Side-chain changes in a minibinder against Tdi1

The surface covered by the binder took in two exposed strand edges and a helical face where hydrophobic patches lay among acidic side chains. It belonged to a bacterial T6SS immunity protein Tdi1 C-terminal domain-containing protein, and the binder was a 75-residue minibinder with two helices flanked by strands.

Target sequence: MRAKGELLALRDYLIDQEDYDWSAMLSPWYGLVPEEFTLWMVNRFGDLIVVLGDGSIEMLDVSAGTRTRLAENRDEFGDRIDEEENANTWLMIPLVDACVQQGLLLEPGQCYSFTTPPILGGDYSVANTEVASIVDHYKLYGQLYQQLKDLPDGTQVSWRRT

Starting binder sequence: FELSDGDGGKIRIRRRKSRSEIMKRVKEELKSEMSPEDRKEYEEEQKEIFAELKEIFIDVKPIKVHGDGSKDIIR

Structure prediction before any mutation:
Amino acid sequence: MRAKGELLALRDYLIDQEDYDWSAMLSPWYGLVPEEFTLWMVNRFGDLIVVLGDGSIEMLDVSAGTRTRLAENRDEFGDRIDEEENANTWLMIPLVDACVQQGLLLEPGQCYSFTTPPILGGDYSVANTEVASIVDHYKLYGQLYQQLKDLPDGTQVSWRRT
Amino acid sequence: FELSDGDGGKIRIRRRKSRSEIMKRVKEELKSEMSPEDRKEYEEEQKEIFAELKEIFIDVKPIKVHGDGSKDIIR
């Protein structure tokens, strides 16, 4: 349970995305991310909400290595994020709330990161979540993506965290 | 992370999971740990967060990013 009286704001579900070299930090995901896009929002798990050149909105899930269309334009995005299911899904609101309730709090420059990434079978749960520096998060997941990008779903692998 | 040729703790790669269903489960688990009074307070706070979505959407300043890592790795 969150501490009583703790004020929530939508910014509690986003990281402060300024002061990073995003082109360098996202370079391991070349081929997944578009060559040019506007980085709009980054949730507390490091997922990116981006605006493409045609005005469409996508989410880039760097922990799973996927892209998902969220809306065809900003107006439609506004309508869709008003729906509780979409907001919870895109901003990971319930999991952030669960992490905060368990005392897993972020300092500036930190994000939530999965101990076992979901692409490798990790669950979306507080028990599988840790606090990491944002830079380390993308470095680690970028290395993982590079190892897995050419392997189809269903491929059987063995792995270990180093 | 390191991938290995070992065959002990094998897993199958899966990139797509129903995040919406997972978030529904997480929300219900979170609420099940609350008293009735805390649950009511949580639901009221959620309404306030959702009311903010349109405003914060307008206020967020985009950062232009080029995702061209191939130039840094071209051999």

All structures and effects on binding were computed with a model rather than measured. Each step changed the parent, meaning the best design so far, and was compared with it. Changes were always to the binder, and three-letter names denote target residues unless assigned to the binder.

Step 1 changed aspartate 59 to glutamate, at a second-helix position without stable target contact. Predicted binding was unchanged relative to the parent, which was kept. The longer acid found no partner either.

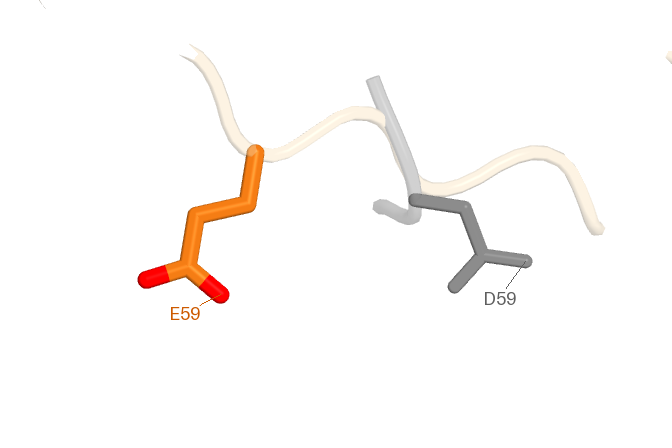
Aspartate 59 (gray, overlaid on the new pose) to glutamate (orange), with no target residue, elsewhere blue, near enough to draw. Each close-up shows one of several predicted models, with close polar atoms joined by dashes; the description keeps to bonds found in a majority of the models.

Step 2 changed methionine 23 to tyrosine, isoleucine 63 to serine and valine 65 to tyrosine. The first-helix methionine had touched Asn88, Met92, Pro94 and Leu95; in the third strand, the isoleucine had touched Gln17 and Glu18, and the valine Trp22, Phe37 and Leu39. The outcome was a predicted loss of binding, and the parent stayed. Both strand positions kept their backbone hydrogen bonds but shed packing, while tyrosine 23 shifted from Pro94 toward Tyr124. Any of these may have contributed.

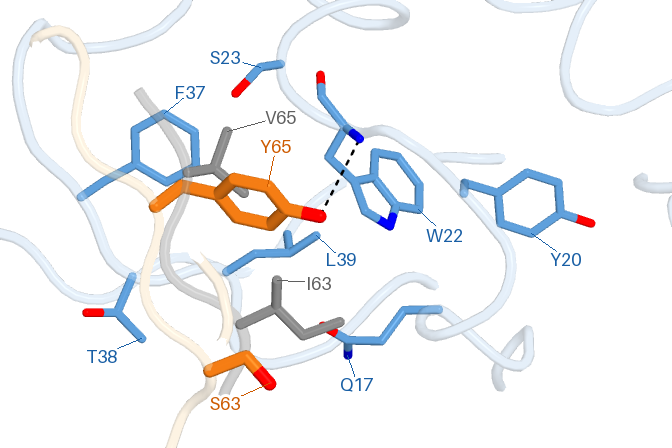
Valine 65 to tyrosine and isoleucine 63 to serine, beside target Gln17, Trp22, Phe37 and Leu39.

Step 3 changed isoleucine 56 to glutamine, where the second helix rested on Leu10. When this was introduced, modelled binding improved, and the variant became the parent. Glutamine still lay against Leu10, while the binder's Lys54 switched its salt bridge from Asp82 to Asp79. The contacts did not clearly explain the gain.

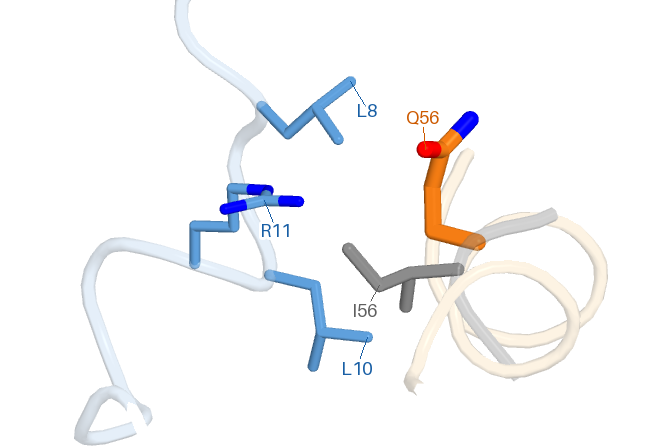
Isoleucine 56 to glutamine, with target Leu8, Leu10 and Arg11.

Step 4 changed phenylalanine 1 to glycine and phenylalanine 57 to tyrosine. The terminal ring had lain against Pro117, Leu140, Trp159 and Arg161, and the second-helix ring against Trp40, Met41, Phe77, Gly78 and Ile81. Predicted binding weakened relative to the parent, and both were dropped. Glycine only grazed the target, and tyrosine held no lasting contact. Removing one ring and adding a hydroxyl in a hydrophobic patch could each have been costly.

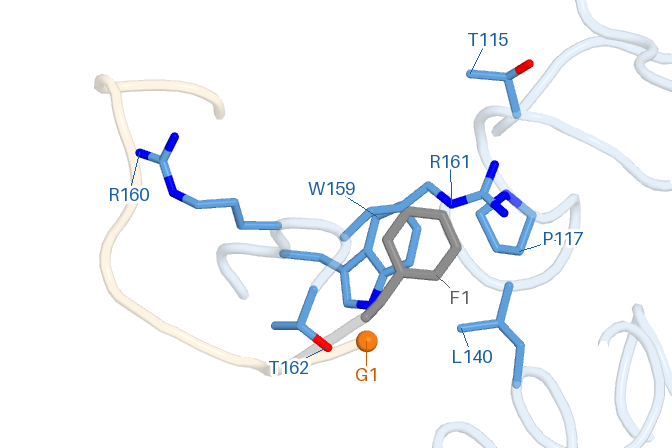
Phenylalanine 1 to glycine, with target Pro117, Leu140, Trp159 and Arg161.

Step 5 changed proline 62 to glutamate, in a loop touching Thr38. The computed outcome was no real change in binding, so the parent remained. Glutamate added a hydrogen bond to Trp40 and a salt bridge to Arg74, perhaps offset by the binder's His66 losing its bonds to Ser23 and Glu36.

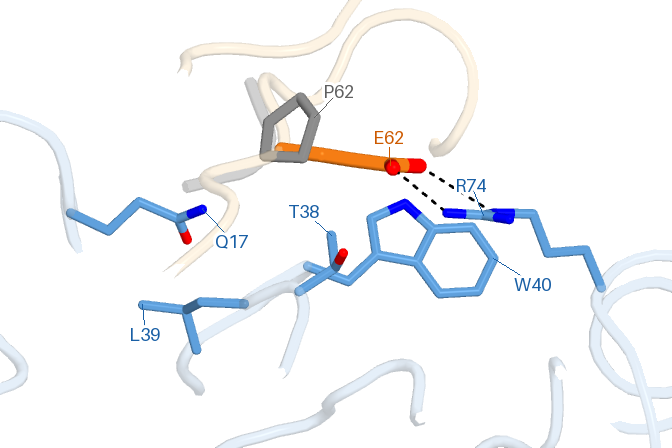
Proline 62 to glutamate, near target Thr38, Trp40 and Arg74.

Step 6 changed arginine 15 to valine and arginine 19 to leucine. The former, in a loop, had paired with Asp153 and bonded to nearby backbone; the latter, in the first helix, had paired with Asp47 and Asp61. With both introduced, predicted binding held steady, and neither was kept. Valine lost touch with the target, while leucine lay against Thr89, Met92 and Tyr124. The salt bridges may have scarcely repaid the cost of stripping water from their charges.

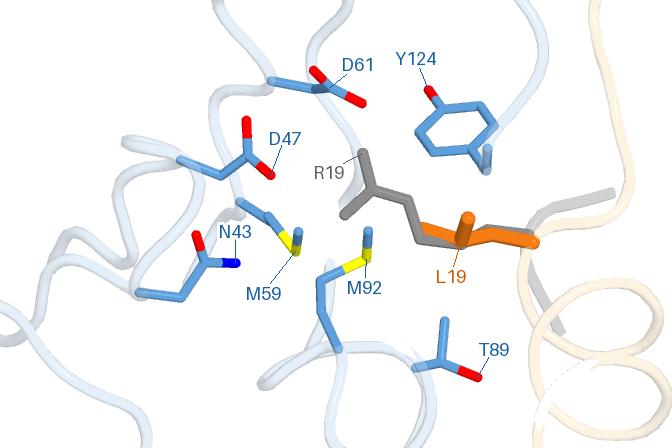
Arginine 19 to leucine, among target Asp47, Asp61, Met92 and Tyr124.

Step 7 changed leucine 3 to methionine and serine 20 to alanine. The first-strand leucine had touched Gln147, Leu148 and Val157, and the first-helix serine had hydrogen-bonded to Glu85. Modelled binding was unchanged, and the parent stood. Methionine settled on Leu151 and alanine stayed against Glu85, suggesting that one hydrophobic contact could replace another and that the hydroxyl was dispensable.

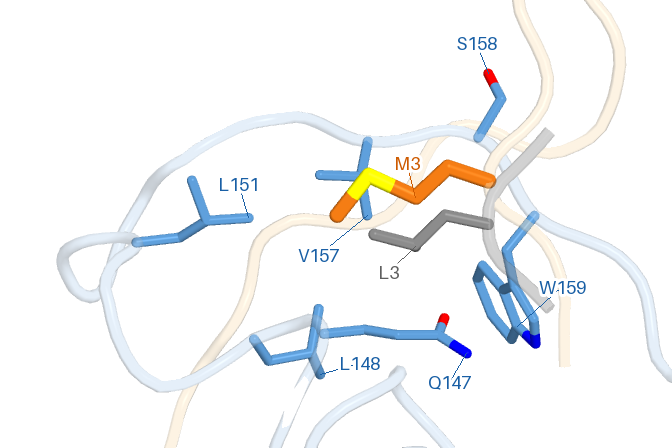
Leucine 3 to methionine, with target Gln147, Leu148, Leu151 and Val157.

Step 8 changed valine 65 to isoleucine; the valine had touched Trp22, Ser23 and Phe37 and paired with the Phe37 backbone. The outcome was a predicted loss of binding, so valine stayed. Isoleucine only brushed these residues and lost the backbone bond, as though its extra carbon had lifted the strand in this parent.

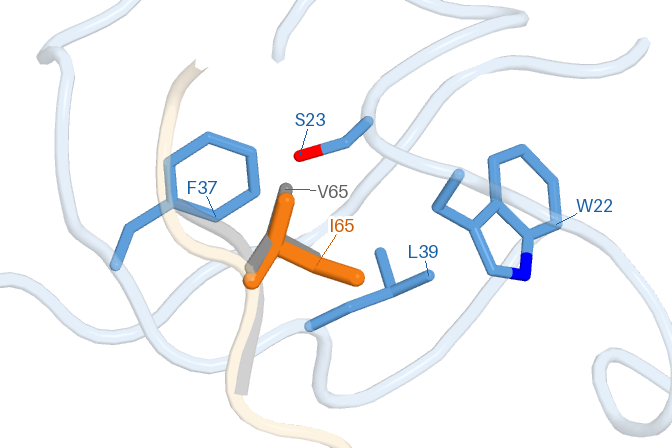
Valine 65 to isoleucine, with target Trp22, Ser23, Phe37 and Leu39.

Step 9 changed glutamate 33 to arginine, isoleucine 49 to valine and glycine 69 to alanine. The second-helix isoleucine had rested on Ala9 and Tyr13, while the glutamate had grazed Gln101 and the glycine Tyr30. When these were introduced, computed binding held steady, and none was retained. Valine kept Tyr13 and the other two remained peripheral, which probably explained the tolerance.

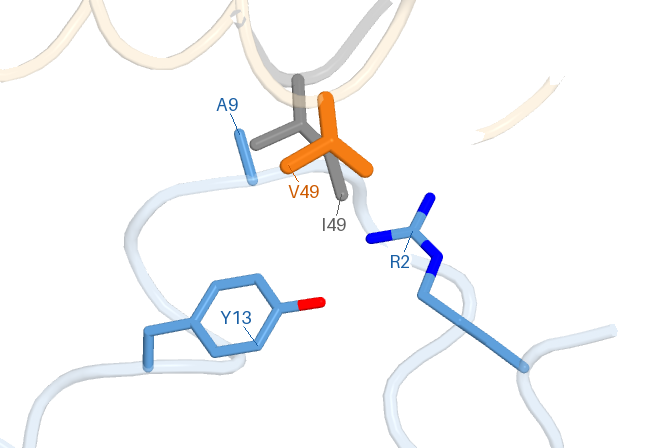
Isoleucine 49 to valine, beside target Arg2, Ala9 and Tyr13.

Step 10 changed tyrosine 42 to lysine and glycine 67 to leucine. The second-helix tyrosine had hydrogen-bonded to Asp97, and the loop glycine to the Glu35 backbone. Predicted binding weakened relative to the parent, which was kept. Lysine formed a salt bridge with Asp97 and leucine reached Leu26, Tyr30 and Phe37, so the new contacts did not explain the loss. The loop may have needed glycine's flexibility, although neither change was tested alone.

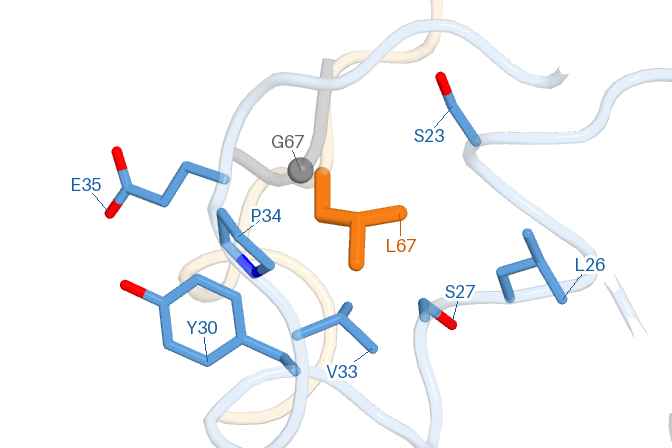
Glycine 67 to leucine, among target Ser23, Leu26, Tyr30 and Val33.

Step 11 changed isoleucine 13 to valine and serine 20 to glycine. The second-strand isoleucine had nestled against Ile119, Leu151 and Val157, and the serine had bonded to Glu85. The modelled outcome was a loss of binding, and both were discarded. Valine kept the backbone pairing but left those hydrophobic partners, and glycine made only faint contact. Poorer packing, a less stable helix or both were plausible causes.

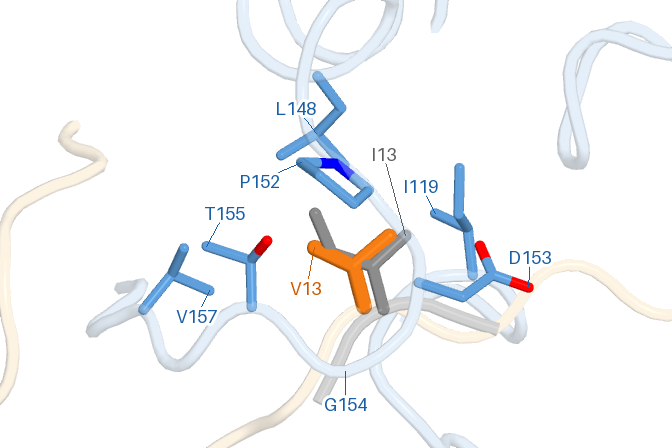
Isoleucine 13 to valine, with target Ile119, Leu148, Asp153 and Val157.

Step 12 changed arginine 75 to leucine at the binder's C-terminus, which had no persistent target contact. With leucine in place, predicted binding held steady, and the parent remained. The position still lay clear of the target, presumably too distant to matter.

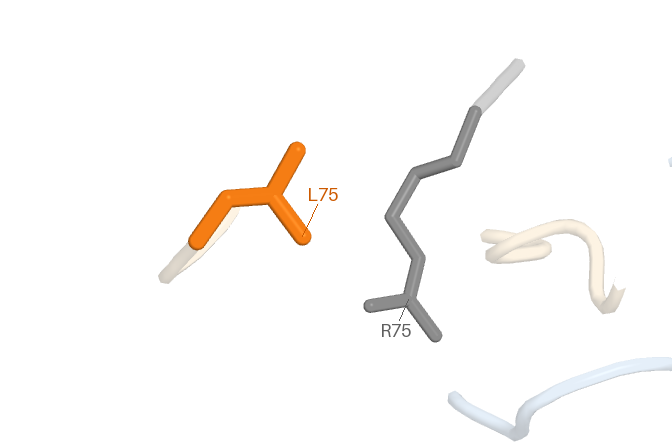
Arginine 75 to leucine, with the old binder overlaid on the new pose and no target residue close enough to draw.

Step 13 changed glutamate 2 to serine and lysine 71 to glutamine. The first-strand glutamate had made a salt bridge and a backbone bond with Arg160, while the fourth-strand lysine had skimmed Asp21. Predicted binding improved relative to the parent, and both were carried forward. Serine kept the backbone bond, and glutamine hydrogen-bonded to the backbone of Tyr20 and Trp22. This may have anchored the fourth strand, though the two contributions could not be separated.

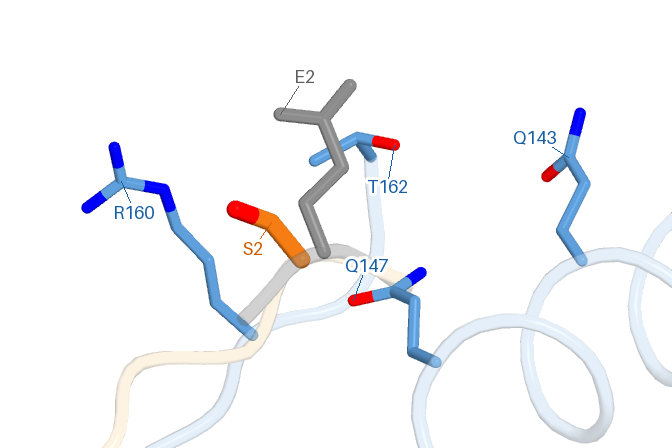
Glutamate 2 to serine, near target Gln147, Arg160 and Thr162.

Step 14 changed arginine 19 to tyrosine and glutamate 48 to threonine. The arginine had bridged Asp47 and Asp61, whereas the second-helix glutamate had no regular partner. The computed outcome was no real change in binding, and neither was adopted. Threonine stayed off the target, and tyrosine hydrogen-bonded to Asp61 and Tyr124, possibly compensating for the lost salt bridges.

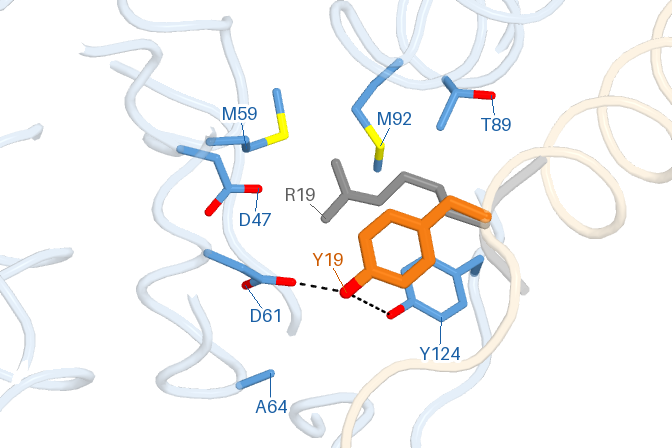
Arginine 19 to tyrosine, with target Asp47, Asp61 and Tyr124.

Step 15 changed lysine 54 to isoleucine and phenylalanine 57 to leucine, both in the second helix. The lysine had paired with Asp79, and the ring had covered the patch around Trp40 and Phe77. When both were introduced, modelled binding held steady, and the parent stayed. Isoleucine touched Gly78 and Asp82, and leucine kept Met41 and Phe77, suggesting that a smaller nonpolar side chain could serve this patch.

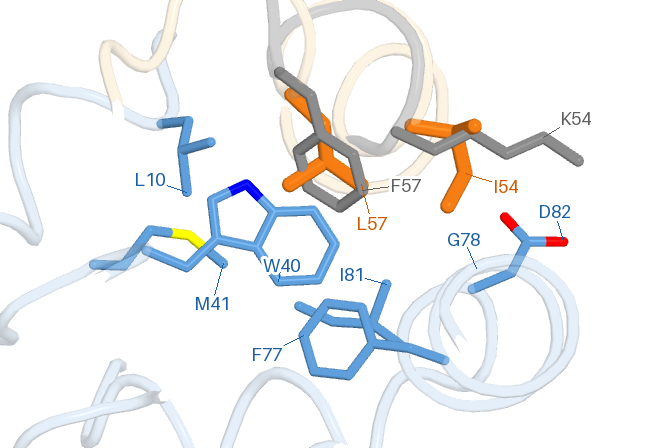
Phenylalanine 57 to leucine and lysine 54 to isoleucine, with target Trp40, Met41, Phe77 and Asp82.

Step 16 again changed valine 65 to isoleucine, now in a parent whose valine touched only Phe37. Predicted binding was unchanged, and valine was retained. This time isoleucine preserved both the packing and the backbone bond, so the cost of extra bulk apparently depended on how the strand was seated.

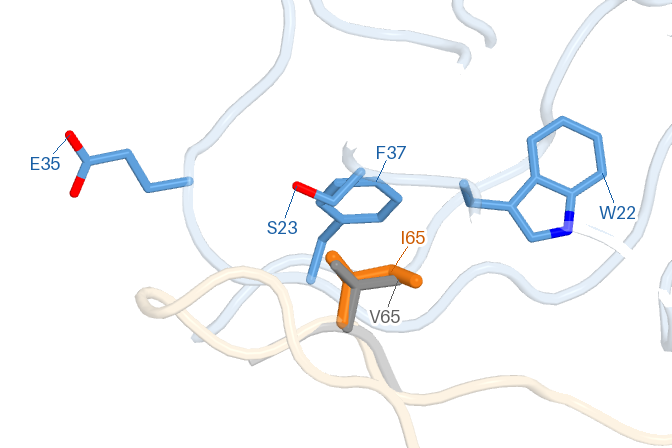
Valine 65 to isoleucine, with target Trp22, Ser23, Glu35 and Phe37.

Step 17 repeated proline 62 to glutamate, with the proline now resting on Trp40. The predicted outcome was no real change in binding, and proline stayed. The bonds to Trp40 and Arg74 returned without losses elsewhere, suggesting that they were simply worth little.

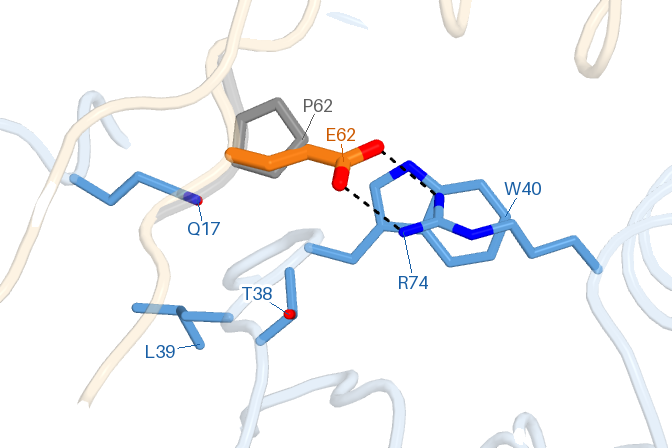
Proline 62 to glutamate, beside target Thr38, Trp40 and Arg74.

Step 18 changed leucine 3 to tyrosine, isoleucine 49 to leucine and phenylalanine 50 to tyrosine. The old leucine had touched Gln147, Leu148 and Trp159; in the second helix, the isoleucine had touched Leu8 and Tyr13, and the phenylalanine Glu84 and Ala87. When these were introduced, computed binding improved, giving a new parent. Tyrosine 3 spanned Gln147, Leu148, Leu151 and Val157, leucine 49 added Ala9 and Ile93, and tyrosine 50 hydrogen-bonded to Asn88. Fuller packing and the new bond probably helped, but no single change could be credited.

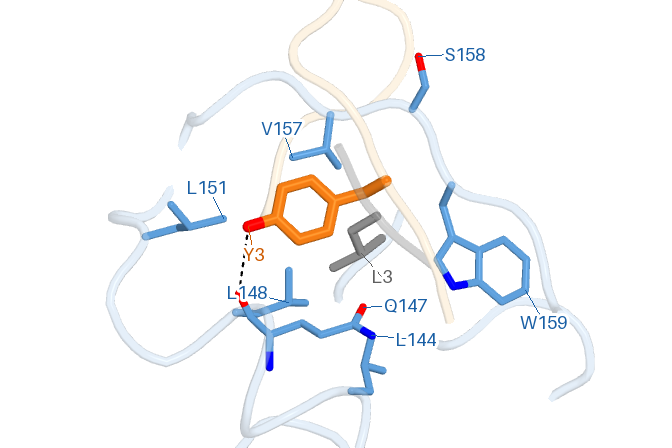
Leucine 3 to tyrosine, among target Gln147, Leu148, Leu151 and Val157.

Step 19 changed arginine 16 to tryptophan, at a loop position that had just brushed Asp153. Predicted binding was unchanged relative to the parent, which was kept. Tryptophan lay against Pro118, Asp123 and Tyr124 and bonded to the Pro118 backbone. The contacts left the lack of gain unexplained.

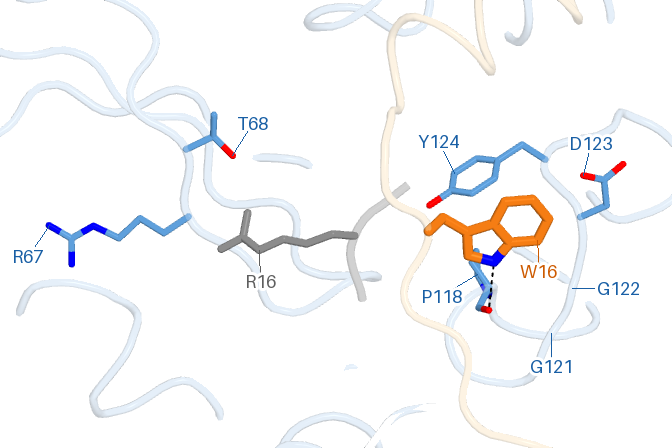
Arginine 16 to tryptophan, near target Pro118, Asp123 and Tyr124.

The best design came from step 18 and also carried the changes of steps 3 and 13. It was predicted to bind far better than the starting binder, with a confidently modelled interface.

Final binder sequence: FSYSDGDGGKIRIRRRKSRSEIMKRVKEELKSEMSPEDRKEYEEEQKELYAELKEQFIDVKPIKVHGDGSQDIIR

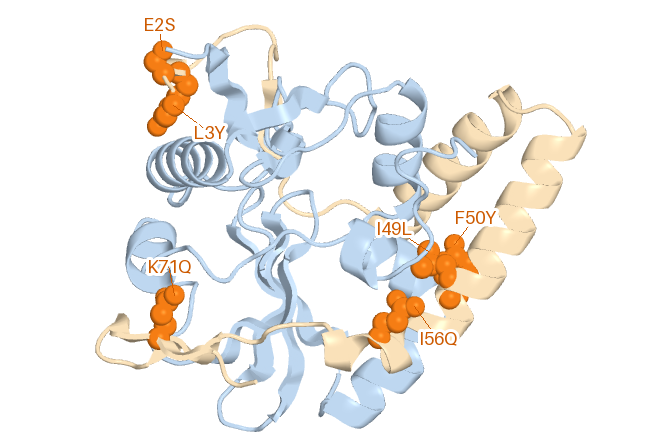
The final complex, with the target pale blue, the binder pale orange and side chains differing from the start as orange spheres.

Overall, the predictions favored backbone pairing along both target strand edges, Gly154 to Arg160 and Phe37 to Leu39, supported by the binder's hydrophobic Phe1, Tyr3, Ile13, Ile63 and compact Val65. On the helical face they favored the binder's Met23, Leu49, Tyr50 and a nonpolar residue at position 57. The binder's neutral polar Gln56, Ser2 and Gln71 were also preferred, although only the first was tested alone. Salt bridges at binder positions 15, 19, 54 and 62 came and went with little predicted effect. The changes to avoid, mostly inferred from combined steps, were shrinking binder positions 1, 13 or 63, placing glycine at 20, tyrosine at 23 or 57 or lysine at 42, and adding bulk at 65 or 67.